Student: What is the target, and what is its site like?

Tutor: It is a putative serine esterase from Bdellovibrionales, possibly one domain of the protein. The site is mostly loops, bordered by helices and short stretches of strand.

Student: The target sequence is: MRQLGKLHCQEINHNDDAPWVIFFHGYGADANDLFSLGEIIPTKKTYNWLFPNGNLEVPIGPAWTGRAWWTIDMMEIQRAQERGEHRDFSNDTPKGMSKAYDLAMEMIRQMKVPWNKIVLGGFSQGAMLATEIYLRAPETPKGLVIMSGTLVHQDEWKQYVPNRAGQRFYQSHGINDAVLGYKQAQKLETLLTQNGMKGSLQGFRGGHEIPMPVITQIGEYLNTIP

The starting minibinder, 92 residues long, is: MPADIRFVFATVTIDRDGDDYSFEVRDSAGEEIPGIDFDYDPDTGTLELRNKGDDDDPIPRIPPKKGVREPFEESEDPNRLVFFVFLPVVDD

How are its mutants judged?

Tutor: Each is compared with the working design, the best so far. All structures and outcomes come from computation, not from laboratory measurement.

Student: Take binder lysine 65 to arginine. This loop lysine lies against target Ala63 and Thr65, with a backbone hydrogen bond to Ala63.

Tutor: The mutant ranks higher and becomes the working design. Arg65 keeps the backbone bond and Thr65 contact, and adds a hydrogen bond to the backbone of target Pro62, probably helped by its broad guanidinium group. Binder Gly45 also gains a hydrogen bond to target Trp64.

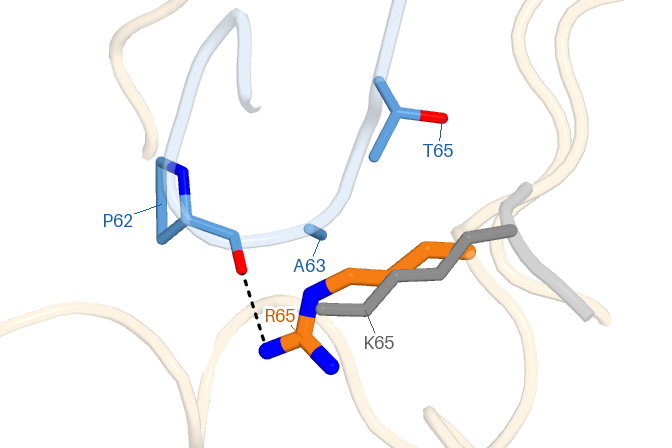
Lysine 65 to arginine beside target Pro62, Ala63 and Thr65, with the old side chain gray, the new one orange and target residues blue. In every panel, a dashed line is a polar contact in that particular model; the discussion ignores those that don't recur across predictions.

Student: What about glutamate 74 to aspartate, in a loop resting on target Pro62?

Tutor: That is predicted to weaken binding. Asp74 hardly reaches Pro62. A carboxylate held closer to the backbone may suit this nonpolar neighbor poorly.

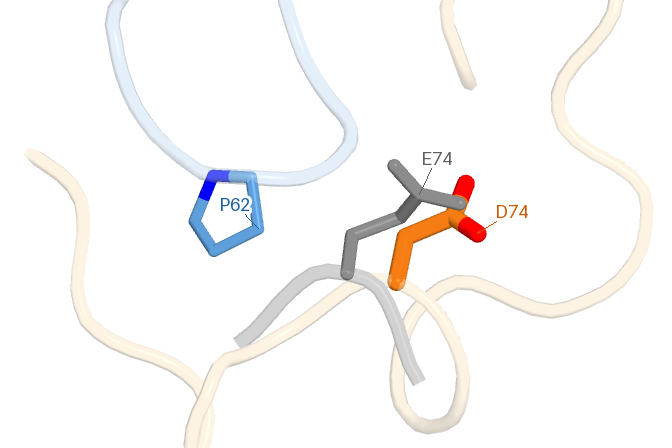
Glutamate 74 to aspartate near target Pro62.

Student: Consider alanine 29 to leucine, isoleucine 62 to leucine and leucine 81 to isoleucine together. Loop residue Ala29 grazes target Asn176 and Ala178. The other two, in strands, contact target Trp64, with Ile62 hydrogen-bonding to it and Leu81 also touching Pro62.

Tutor: The modelled interface improves, and all three are carried forward. Leu29 settles against target Asn176, Gly206 and Gly207, while Leu62 and Ile81 preserve the old contacts. Binder Ile14 now meets target Trp64, and Ser75 meets Pro62. Covering the exposed glycines plausibly helps, but no replacement can be credited alone.

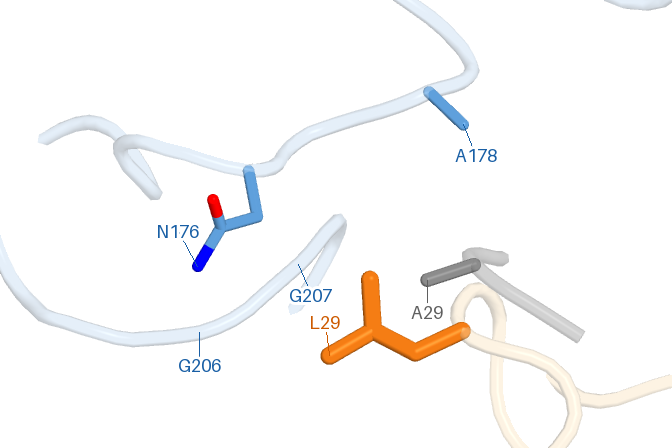
Alanine 29 to leucine with target Asn176, Ala178, Gly206 and Gly207.

Student: And valine 8 to alanine, leucine 47 to glutamine and phenylalanine 86 to tyrosine? All are in strands. Val8 brushes target His208 and Glu209, Leu47 contacts Trp64, and Phe86 sits among Asp33, Leu34, Phe123 and Ile210.

Tutor: This mutant ranks far lower, and the prediction cannot place it reliably on the target. With no contacts to read, I can only suspect that polar groups fit badly at two largely nonpolar spots.

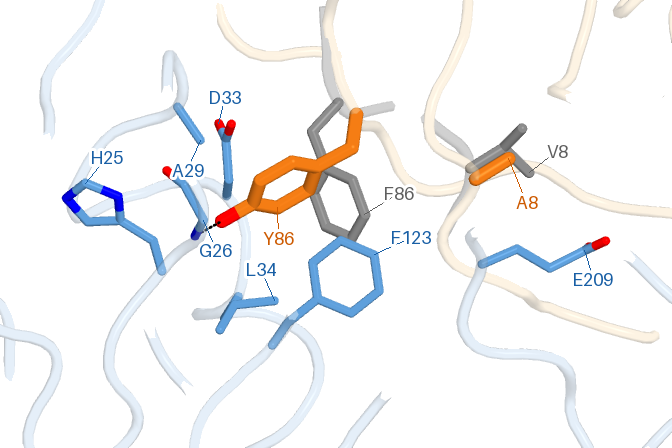
Phenylalanine 86 to tyrosine and valine 8 to alanine, with target residues including Asp33, Leu34, Phe123 and Glu209.

Student: How does methionine 1 to tryptophan fare? That terminal residue only skims target Met212.

Tutor: It is expected to reduce affinity. Trp1 lies against target Ser36 and Ile40 and hydrogen-bonds to Glu39, so the added contacts don't explain the decline.

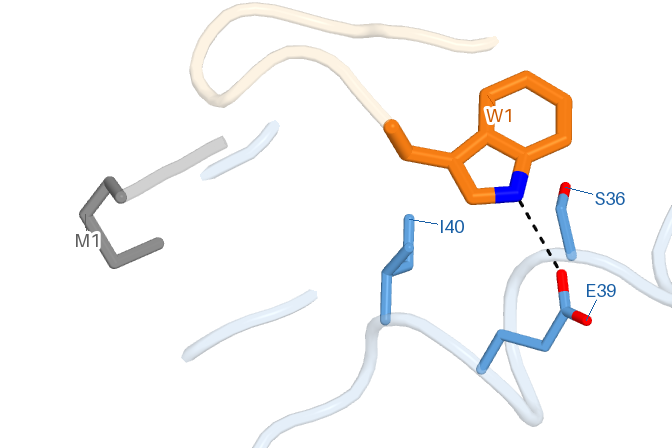
Methionine 1 to tryptophan near target Ser36, Glu39 and Ile40, with the old binder laid onto the new pose.

Student: Take arginine 69 to isoleucine, glutamate 74 to alanine and serine 75 to alanine, all loop positions. Arg69 has no lasting target contact, and the others touch target Pro62.

Tutor: The modelled interface deteriorates sharply. The binder shifts, Ile69 meets target Trp64, and both alanines lose Pro62. Binder Ile14 leaves Trp64, and Gly45 and Leu62 lose their hydrogen bonds to it. Disturbing that cluster may be the cost, though the replacement responsible is unclear.

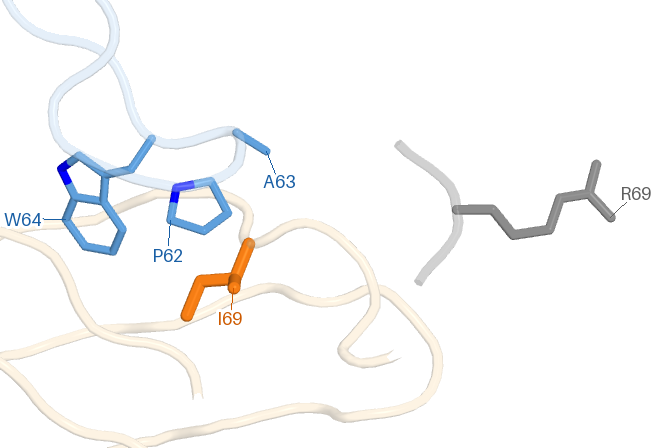
Arginine 69 to isoleucine near target Pro62, Ala63 and Trp64, with the old binder laid onto the new pose.

Student: What of proline 60 to lysine, a strand position with no consistent target contact?

Tutor: The mutant is predicted to bind more tightly and becomes the working design. Lys60 forms salt bridges with target Asp30 and Asp33, and binder Leu62 gains contact with target Ile60. A long, positive side chain probably complements this acidic patch, which proline could not do.

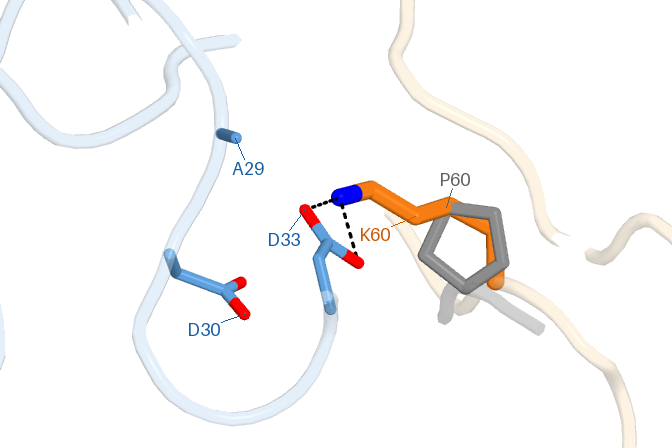
Proline 60 to lysine with target Ala29, Asp30 and Asp33.

Student: And proline 63 to glutamate, in a loop just grazing target Trp64?

Tutor: The ranking is about the same, so the proline stays. Glu63 is equally peripheral, which may be why it matters little, although binder Leu62 loses its hydrogen bond to Trp64.

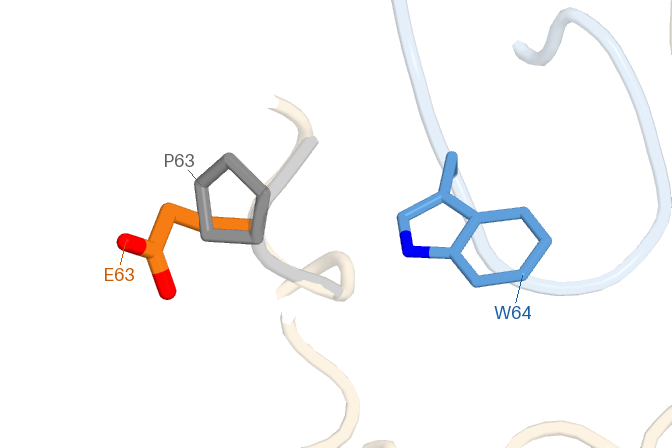
Proline 63 to glutamate beside target Trp64.

Student: Glycine 45 to alanine? This strand residue hydrogen-bonds to target Trp64 through its backbone.

Tutor: Predicted binding hardly changes, and glycine is retained. Ala45 makes the same bond, which needs no side chain. Binder Pro63 gains hydrogen bonds to target Thr65 while Leu62 loses its bond to Trp64, perhaps an even trade.

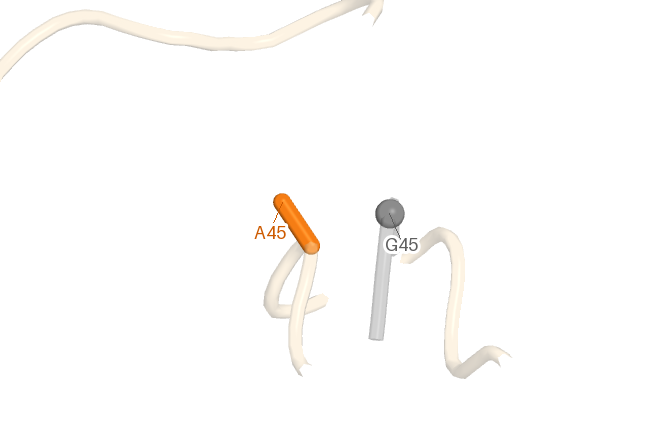
Close-up of glycine 45 to alanine.

Student: Consider phenylalanine 83 to alanine, phenylalanine 84 to methionine and proline 88 to lysine, along one strand. Phe83 contacts target Ile60 and Trp64. Phe84 contacts Tyr27 and Ile60, pairing backbones with the latter. Pro88 has no regular partner.

Tutor: The mutant ranks about level and is not adopted. Ala83 still touches target Trp64, Met84 keeps the backbone bond and reaches Met74, and Lys88 meets Ser36. Binder Ile5 gains contacts with target Ile40 and Met212. These gains may offset the lost aromatic packing and Lys60's lost bridge to target Asp30.

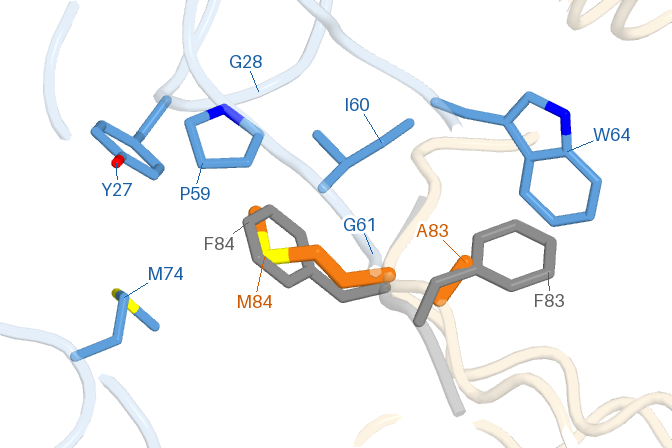
Phenylalanine 84 to methionine and phenylalanine 83 to alanine, with target residues including Tyr27, Ile60, Trp64 and Met74.

Student: What does glutamate 74 to alanine do alone, at the contact with target Pro62?

Tutor: The modelled interface holds steady, and glutamate stays. Ala74 still touches Pro62, so neither charge nor length seems essential. Aspartate's penalty therefore looks specific to aspartate, and the earlier shift probably required the replacement at 69 or 75.

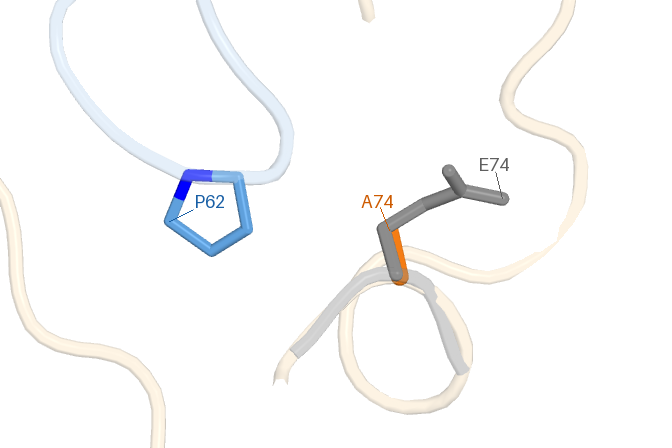
Glutamate 74 to alanine near target Pro62.

Student: Serine 28 to threonine? This loop serine touches target His208 and hydrogen-bonds to its backbone.

Tutor: Expected affinity is essentially unchanged, so serine remains. Thr28 keeps the hydrogen bond, though not the packing, suggesting that either hydroxyl serves.

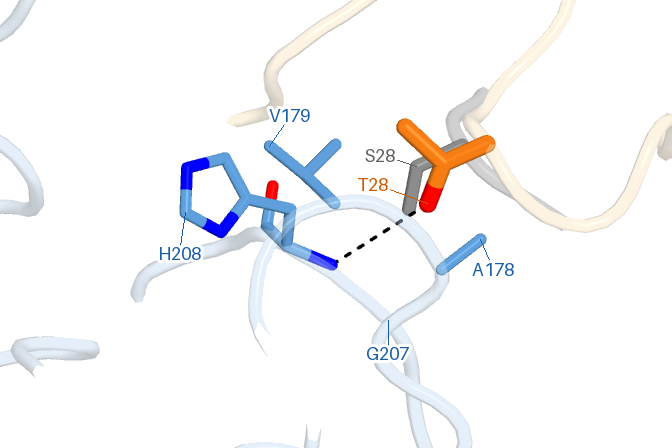
Serine 28 to threonine with target Ala178, Val179, Gly207 and His208.

Student: And aspartate 4 to asparagine, a loop residue in faint contact with target Met212?

Tutor: It ranks much the same and is not kept. Asn4 has no stable target contact, so charge here probably matters little.

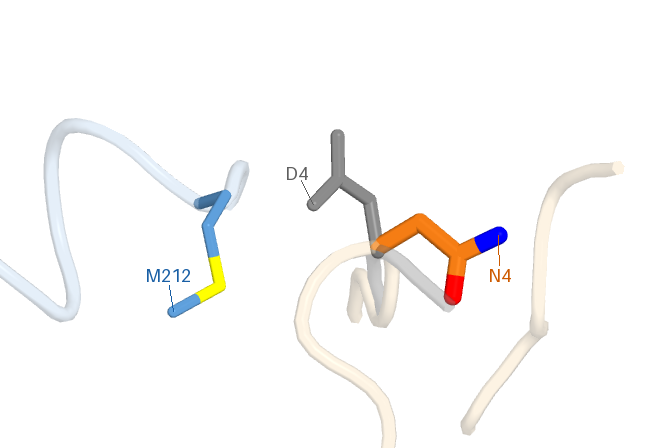
Aspartate 4 to asparagine near target Met212.

Student: Take phenylalanine 7 to tyrosine, phenylalanine 9 to leucine and phenylalanine 83 to tryptophan, all in strands. Phe7 nestles among target Leu37, Ile40, Ile210 and Ile215, and Phe9 against Val179 and His208. Their backbones bond to Ile210 and His208 respectively. Phe83 contacts Ile60 and Trp64.

Tutor: The mutant is predicted to bind much more weakly. The backbone bonds survive, and Tyr7 adds a hydrogen bond to target Ser36, but Leu9 loses Val179. Trp83 keeps its partners, while binder Ile14 leaves Trp64. A hydroxyl in a greasy pocket, reduced packing or crowding could each contribute.

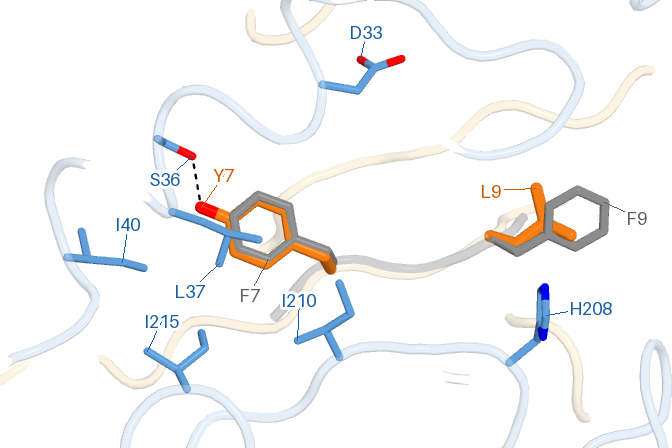
Phenylalanine 7 to tyrosine and phenylalanine 9 to leucine, with target residues including Ser36, Leu37, Ile40, His208 and Ile210.

Student: What about isoleucine 81 to phenylalanine, on the strand against target Pro62 and Trp64?

Tutor: It ranks lower. Phe81 adds target Ala63, but binder Ser75 loses Pro62 and Lys60 loses Asp30. The ring may be too bulky where leucine and isoleucine both fit.

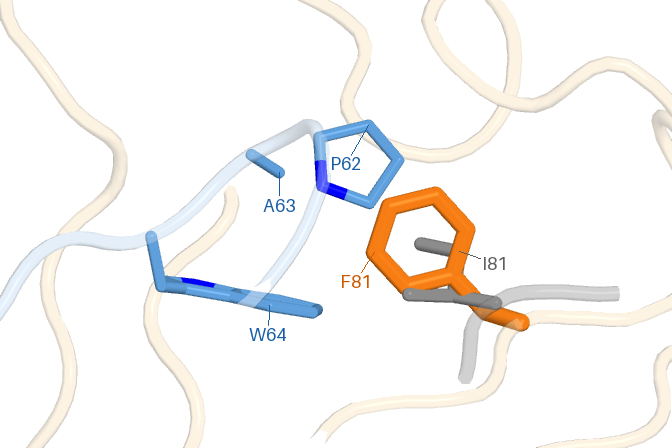
Isoleucine 81 to phenylalanine with target Pro62, Ala63 and Trp64.

Student: And valine 8 to leucine, leucine 47 to alanine and phenylalanine 84 to leucine? Val8 skims target His208 and Glu209, Leu47 contacts Trp64, and Phe84 meets Tyr27 and bonds to Ile60.

Tutor: These are expected to reduce affinity greatly. Leu8 rests on target Glu209 and Ala47 still touches Trp64, but Leu84 scarcely reaches Ile60 and lacks the backbone bond. Binder Phe9 and Ser28 lose their hydrogen bonds to target His208. Loosening both sides of the site is a likely cause, though the replacements cannot be separated.

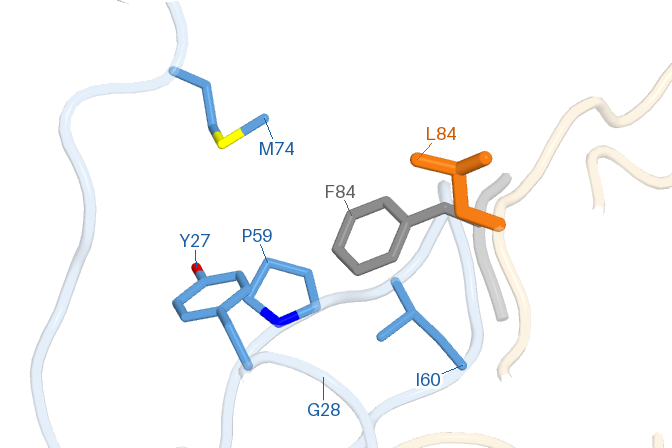
Phenylalanine 84 to leucine with target Tyr27, Gly28, Pro59, Ile60 and Met74.

Student: Which design is best overall?

Tutor: The one carrying Leu29, Lys60, Leu62, Arg65 and Ile81. It ranks far above the start, with a confidently predicted interface. Its sequence is: MPADIRFVFATVTIDRDGDDYSFEVRDSLGEEIPGIDFDYDPDTGTLELRNKGDDDDPIKRLPPRKGVREPFEESEDPNRIVFFVFLPVVDD

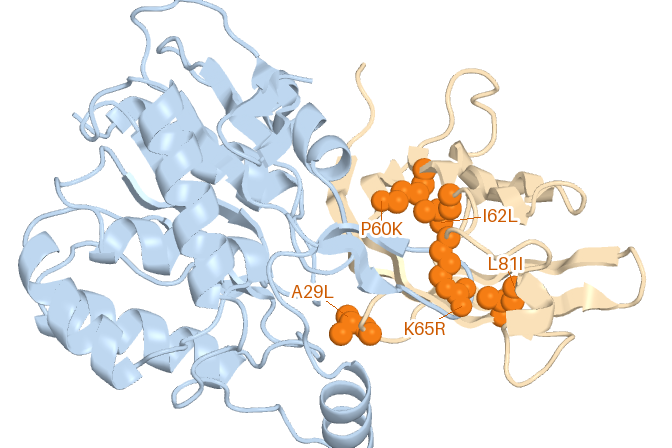
The final complex, with the target pale blue, the binder pale orange and side chains that differ from the start as orange spheres.

Student: So what does this target want from a binder?

Tutor: The predictions favor nonpolar side chains around target Trp64, from binder positions 14, 47, 62, 81 and 83, and backbone pairing from positions 7, 9 and 84 to target Ile210, His208 and Ile60. Phenylalanines at 7, 9 and 86 and leucine at 29 cover the rest of the site, though they were only varied in combinations. At the edges, the predictions favor lysine at 60 facing target Asp30 and Asp33, arginine at 65 reaching the backbone of target Pro62, and a small hydroxyl at 28.

Positions 4 and 63 look tolerant. The predictions discourage tryptophan at 1, aspartate at 74, phenylalanine at 81, and combinations that put polar groups into nonpolar contacts or loosen the hold on target Trp64 and His208.